User: An arginine sits among tyrosines on an exposed strand of this Helicobacter pylori beta-lactamase. How does a 91-residue minibinder meet it?

Target: MAEPNPEELVDLGVKSIEAKDYIQAKKYFEKACDLKYGGGCGNLGVLYQKGEVVEKDLTKAAYFYSKACELKEGVGCKRLWSLYYYRYCSVR

Starting binder: MKIIELKGYKLEVEQRKENKLLVPFIVEAPSKKDPSKLIEVNAAINITKKEDGGFIIKAWVEKDNLSEETQEEIVDLGLELGKEVVKELFQ

Co-folded model of the target and the binder:
């Protein structure tokens, strides 16, 4: 049988969340991220940021959000920067 | 990498692009979860040289386990350190 493509892996991960099989959800998202699918990496980032399935780990959340951002997943980029407080100033 | 000392901090200035510097720094700050404990916090400064000769200084810190007041204080410090870096290296 053909192996699920990365988008199907993310869908399976979401369905696993709905079925409360959080370990399986994490495995599906990991496979999708390993296949360079930004949605898989982004969903992994969410799991580490929330700490509901795995121990909360904002370093890993930032890592996986940055992977999603590099893979052109725009939500991943926004989520990465939401982890930080920042301000700017200008000088001459 | 260049090392400069400012306001008691030893700053390692990293050239990222021709017009961009990164200056990481570490501070101790009260934990939001347990304010009686100090935690080691990583922060950073980005300095961008504009075409008109001016500079944009960005300071940033992770929000996790820090009160809003502490976040503001660390970023205030980062902005001040960034201004000193500009003075030391470009003025």

Advisor: The binder's fifth strand pairs with that strand, and its helix covers the target's Tyr85 and Arg87. All structures and outcomes here are computed, not measured. Each step is compared with the parent sequence, the best design so far. Substituted residues are the binder's, and the partners they touch are the target's.

User: Arg16 and Asn42 have no steady contacts. Is Arg16Met + Asn42Thr a gain-of-affinity pair?

Advisor: Yes, predicted affinity improves, and this becomes the parent sequence. Met16 packs against target Tyr63 and Phe64, Thr42 grazes Thr59, and binder Glu14 gains a salt bridge to Lys60. Methionine plausibly suits that aromatic patch, though neither substitution is tested alone.

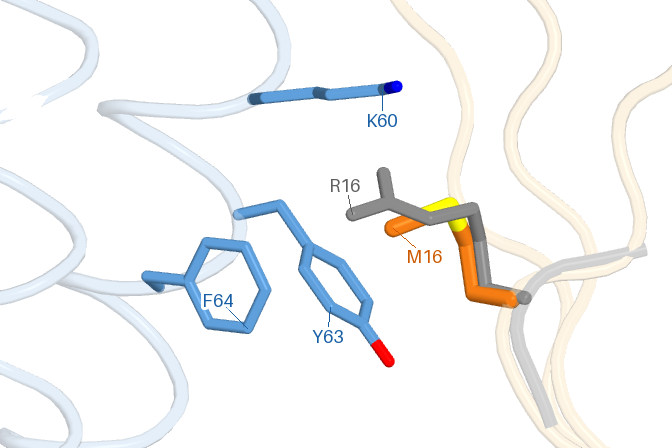
Arg16Met by target Lys60, Tyr63 and Phe64, old binder overlaid on the new pose, with the old side chain gray, the new orange and target residues blue. Here and below, any dashes link polar atoms that lie close in one sampled model; the text follows the consensus of the predictions, so the two can differ.

User: Phe55 touches and backbone-pairs with target Val91. Does Phe55Trp compromise recognition?

Advisor: No, predicted recognition is unaffected, and the parent stays. Tryptophan makes the same contacts, so its extra bulk seems to add nothing.

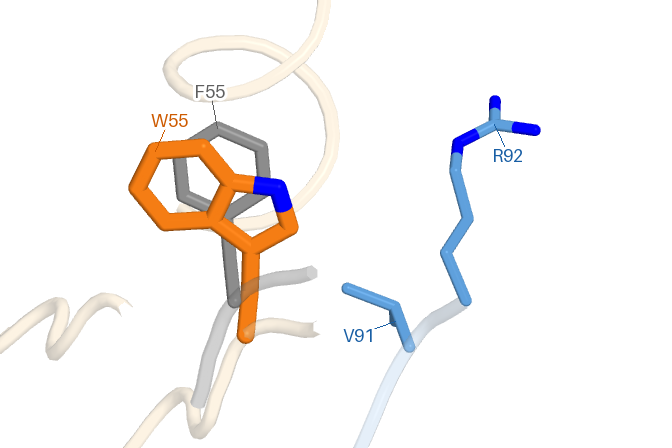
Phe55Trp by target Val91 and Arg92.

User: Leu22 touches target Thr59 and Lys60, Lys63 binds the stretch from Trp81 to Tyr85, and Leu79 touches Arg87 and Tyr88. What does Leu22Ala + Lys63Arg + Leu79Ile do to the complex?

Advisor: It weakens it in the prediction and is dropped. No reliable pose emerges, so the cause is unclear.

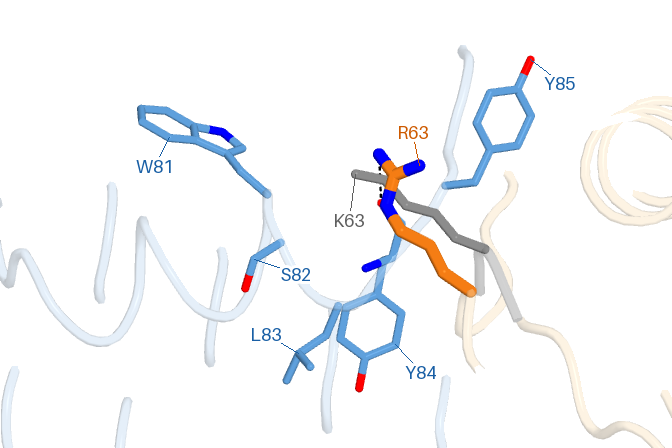
Lys63Arg by target Trp81, Leu83, Tyr84 and Tyr85.

User: Val75, on the helix, rests against target Tyr85 and Arg87. How does Val75Tyr change affinity?

Advisor: It probably lowers it sharply, by the model, so valine stays. The complex cannot be placed confidently; a large ring may not fit between helix and strand.

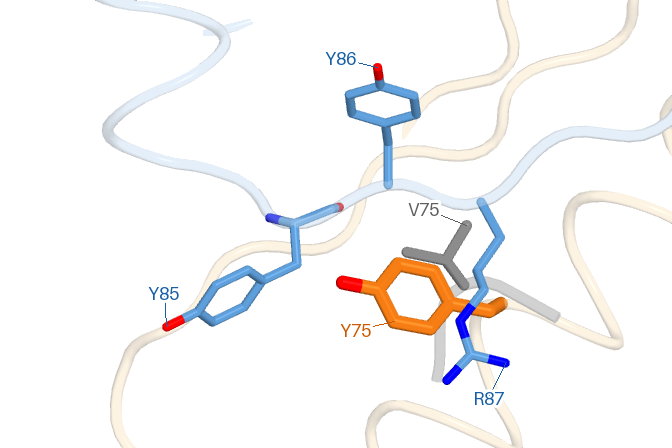
Val75Tyr by target Tyr85, Tyr86 and Arg87.

User: Trp60 contacts target Ala62, Tyr63, Tyr84 and Tyr86. Is the Trp60Phe variant a weaker or stronger partner?

Advisor: Stronger, the prediction suggests, and it becomes the parent. Phe60 lies against Ala62, Ser66, Leu80 and Tyr86. The smaller ring probably settles better between the target's helices and strand.

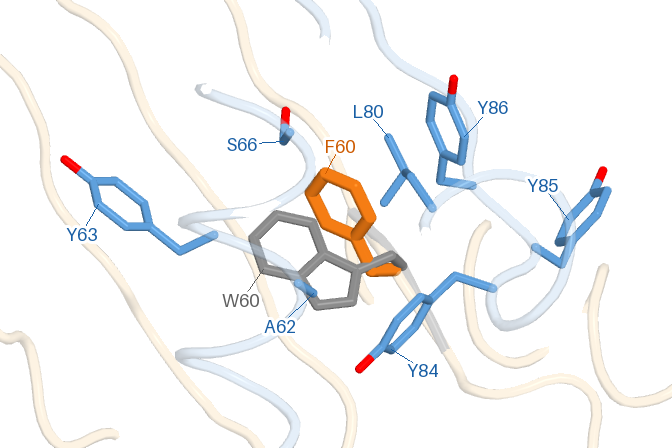
Trp60Phe by target Ala62, Ser66, Leu80 and Tyr86.

User: Lys17 pairs with target Asp34 but lies near Lys67, Lys49 has no steady partner, and Glu62 touches Leu58 and Tyr84. Does Lys17Glu + Lys49Glu + Glu62Pro strengthen the binder's hold?

Advisor: Yes, modelled binding strengthens, and all three carry forward. Glu17 forms a salt bridge with Lys67 and a hydrogen bond with Tyr63. Glu49 stays free, and Pro62 keeps the old contacts. Turning repulsion into attraction is a plausible reason, but it is not isolated.

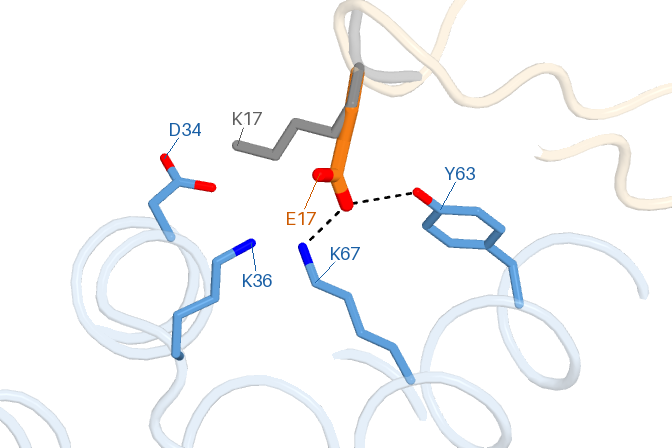
Lys17Glu by target Asp34, Lys36, Tyr63 and Lys67.

User: Ser31, in a loop, has no lasting contact. Is Ser31Asp a gain-of-affinity substitution?

Advisor: No, predicted affinity is unchanged, and serine stays. The aspartate also finds no partner.

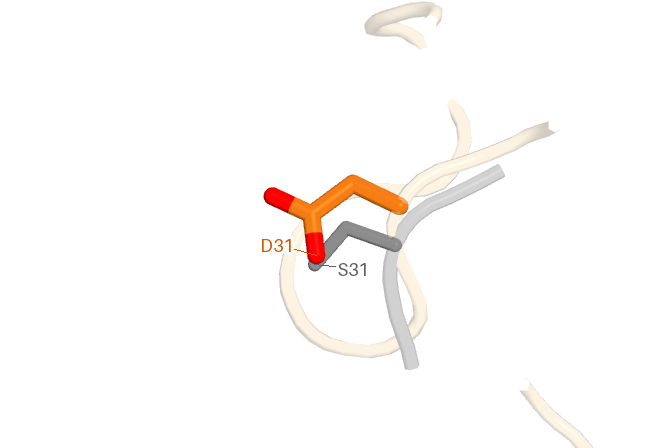
Ser31Asp, with no target residue close enough to draw.

User: Asn46 only brushes target Tyr63 and Ser66. Does Asn46Val compromise recognition?

Advisor: No, predicted recognition improves, making this the parent. Val46 packs against Tyr63. Valine favors strands and probably gives the ring a better nonpolar surface than an amide does.

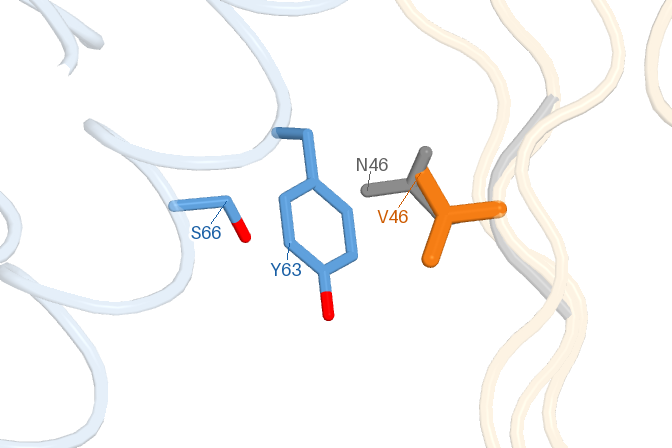
Asn46Val by target Tyr63 and Ser66.

User: Leu22 lies against target Thr59 and Lys60. What does Leu22Glu do to the strength of the complex?

Advisor: It weakens it greatly in the model and is rejected. Glu22 keeps both contacts and adds a hydrogen bond to the Lys60 backbone, but partly burying a charge likely costs more than that bond repays.

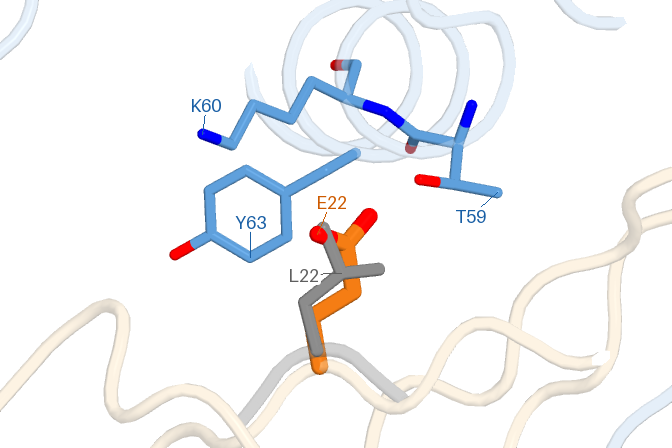
Leu22Glu by target Thr59, Lys60 and Tyr63.

User: Val13 and Asn19 make no steady contact, while Ile56 touches target Tyr88. How does Val13Ile + Asn19Asp + Ile56Val change affinity?

Advisor: It is predicted to leave it about unchanged, so the parent stands. Val56 still reaches Tyr88, and the other two remain uninvolved.

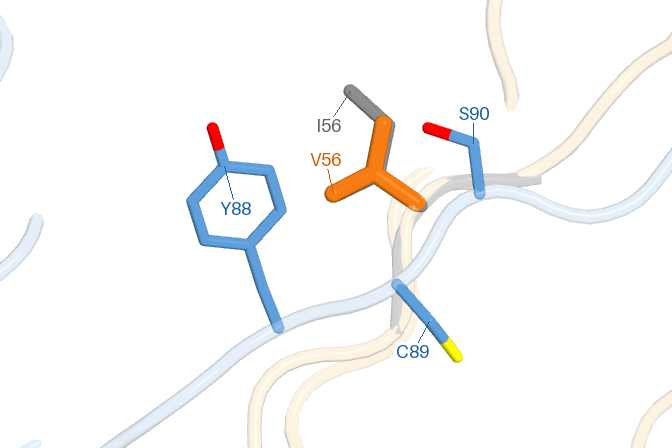
Ile56Val by target Tyr88, Cys89 and Ser90.

User: With only that Tyr88 contact altered, is Ile56Val alone a weaker or stronger partner?

Advisor: Apparently neither, as computed, and isoleucine stays. Valine preserves the contact, so the extra carbon seems dispensable.

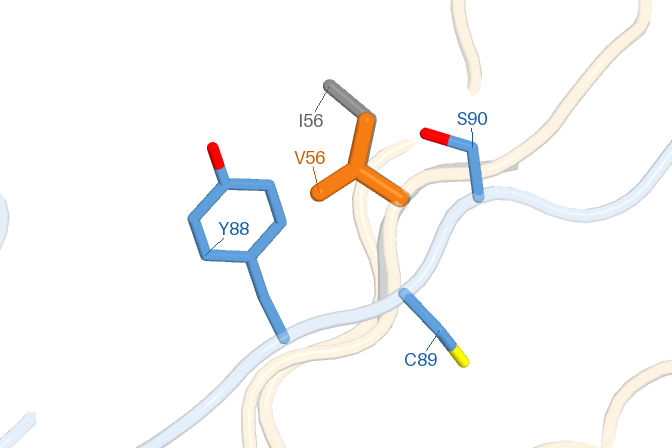
Ile56Val alone, by target Tyr88, Cys89 and Ser90.

User: Met16 spans target Tyr63 and Phe64. Does Met16Ile strengthen the hold?

Advisor: No, predicted binding gets weaker, and methionine stays. Ile16 reaches only Tyr63, while binder Glu17 loses a salt bridge that the parent makes with Lys36. The shorter, branched chain may fit this patch less well.

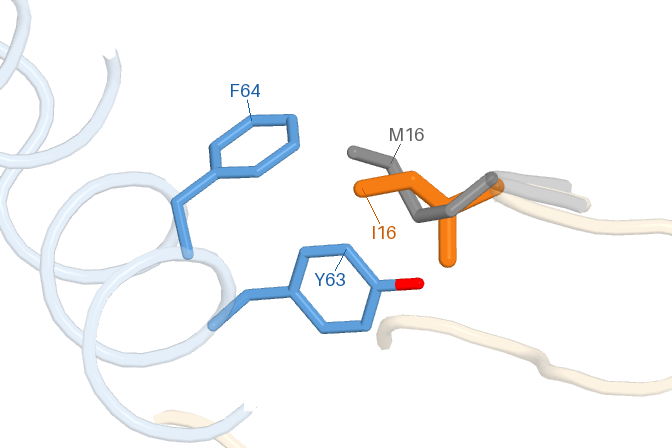
Met16Ile by target Tyr63 and Phe64.

User: Ile57 and Ala59 backbone-pair with target Cys89 and Arg87, and Phe60 touches Ala62, Ser66, Leu80 and Tyr86. Is Ile57Tyr + Ala59Gly + Phe60Tyr a gain in affinity?

Advisor: No, it greatly reduces predicted affinity and is discarded. The pairing survives and Tyr60 adds a hydrogen bond to Ser66, but binder Phe55 and Leu79 lose packing against Val91 and Arg87. Glycine may loosen the strand, or either tyrosine may crowd it.

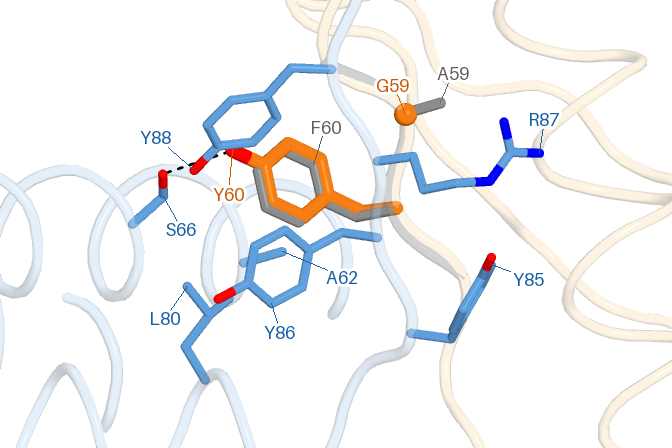
Phe60Tyr and Ala59Gly by target Ser66, Leu80, Tyr86 and Arg87.

User: Lys7, in a loop, has no steady partner. Does Lys7Asn compromise recognition?

Advisor: No, modelled recognition is unaffected, and the parent is retained. Asn7 is likewise away from the target.

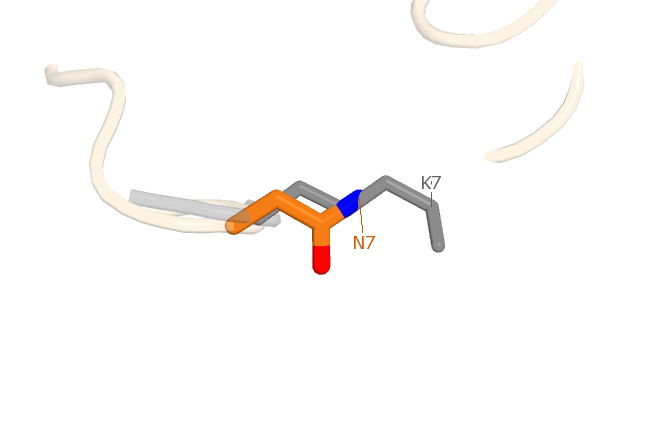
Lys7Asn, with no target residue near enough to show.

User: Glu17 binds target Lys36, Lys67 and Tyr63, Leu22 touches Thr59 and Lys60, and Lys58 meets Glu70 and Tyr88. What does Glu17Lys + Leu22Thr + Lys58Leu do to the complex?

Advisor: It weakens it severely in the prediction and is dropped. Lys17 turns to Asp34, Thr22 shifts to Tyr63, and Leu58 keeps only Tyr88. The lost salt bridges may matter, though some new ones form and the substitutions cannot be separated.

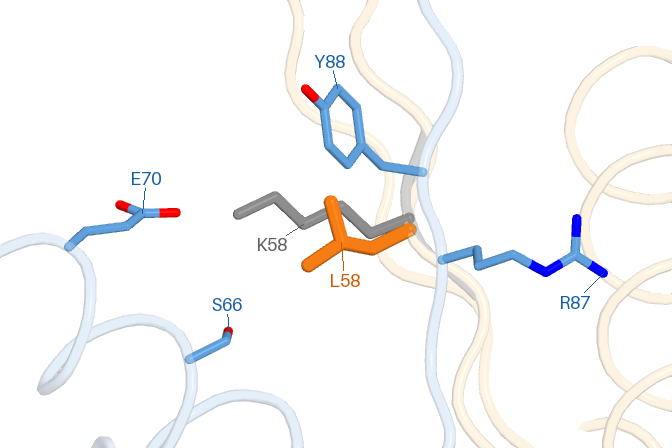
Lys58Leu by target Ser66, Glu70, Arg87 and Tyr88.

User: Glu14 pairs with target Lys60, Glu17 with Lys36 and Lys67, and Ile56 touches Tyr88. How does Glu14Asn + Glu17Ile + Ile56Leu change affinity?

Advisor: It is expected to lower it steeply, so the parent stays. Leu56 keeps Tyr88, but Asn14 and Ile17 have no steady partners, and binder Met16 leaves both its rings. The acids probably help anchor this side of the interface.

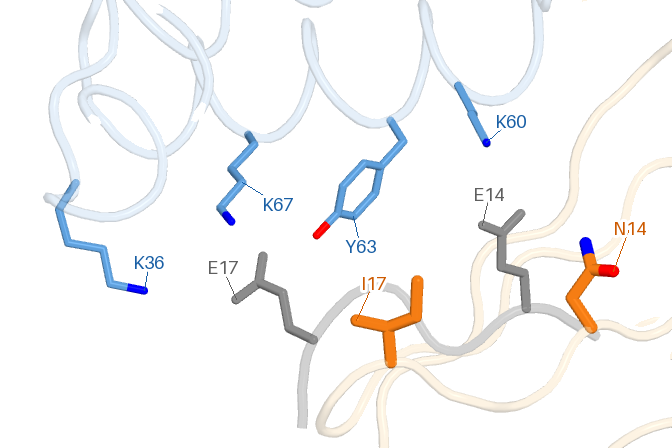
Glu17Ile and Glu14Asn by target Lys36, Lys60, Tyr63 and Lys67.

User: Met1 is free, Val46 touches target Tyr63, and Ile56 touches Tyr88. Is Met1Ser + Val46Leu + Ile56Leu a weaker or stronger partner?

Advisor: Neither, the model suggests, and it is not adopted. Both leucines keep their tyrosines, and binder Met16 loses Phe64 without evident cost. Leu56 appears tolerated, which points to the lost acids in the previous step.

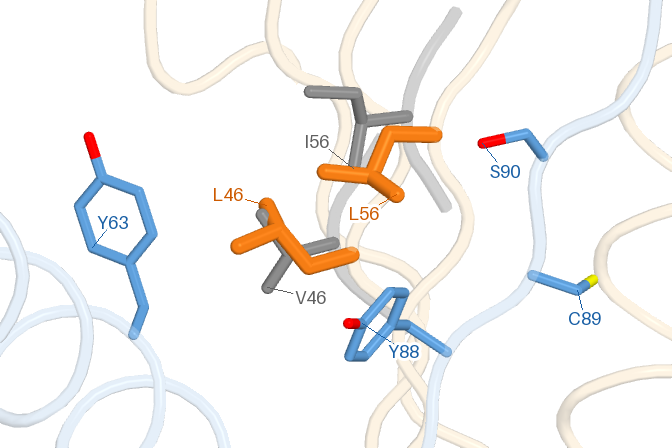
Ile56Leu and Val46Leu by target Tyr63 and Tyr88.

User: Ile56 touches target Tyr88, Gln71 touches Tyr85, and Leu79 touches Arg87 and Tyr88. Does Ile56Leu + Gln71Trp + Leu79Asn strengthen the hold?

Advisor: No, predicted binding gets much weaker, with no dependable pose, and the variant is rejected. Since Leu56 is tolerated elsewhere, suspicion falls on the helix, through added bulk at 71 or polarity at 79.

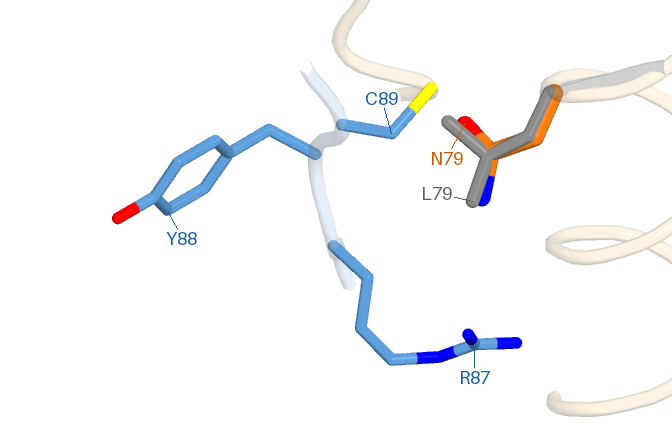
Leu79Asn by target Arg87, Tyr88 and Cys89, with the variant overlaid on the earlier pose.

User: Which design is best overall?

Advisor: The one carrying Arg16Met + Lys17Glu + Asn42Thr + Asn46Val + Lys49Glu + Trp60Phe + Glu62Pro. It is predicted to bind far better than the start, with a confidently modelled interface.

Final binder: MKIIELKGYKLEVEQMEENKLLVPFIVEAPSKKDPSKLIEVTAAIVITEKEDGGFIIKAFVPKDNLSEETQEEIVDLGLELGKEVVKELFQ

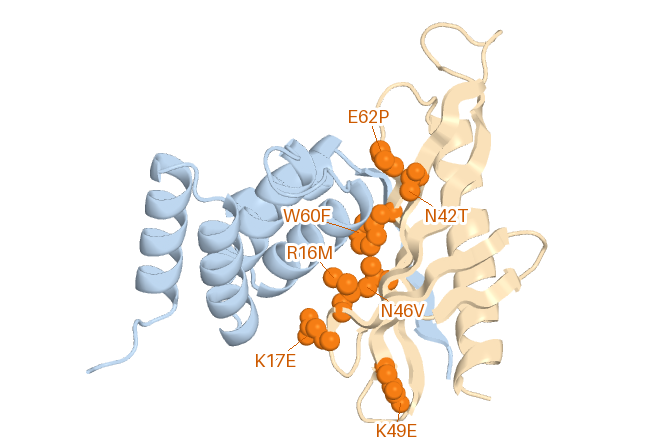
The final complex, target pale blue and binder pale orange, with side chains that differ from the start as orange spheres.

User: What does this target want from a binder?

Advisor: The predictions favor backbone pairing from binder positions 55 to 63 along target Leu83 to Val91, with phenylalanine at 60. On the binder's helix, they favor keeping compact Val75 and nonpolar Leu79, with Asp76 pairing with target Arg87.

Against the target's helix from Thr59 to Glu70, they favor methionine at binder position 16, leucine at 22, and valine or leucine at 46. Acids at 14 and 17 face the target's lysines, and binder Lys58 faces Glu70. Position 56 accepts isoleucine, valine or leucine.

They disfavor a large ring at 75, an acid at 22 and isoleucine at 16. Combinations that remove the salt bridges or remodel the paired strand with glycine and tyrosines also fare poorly, even when a new hydrogen bond appears.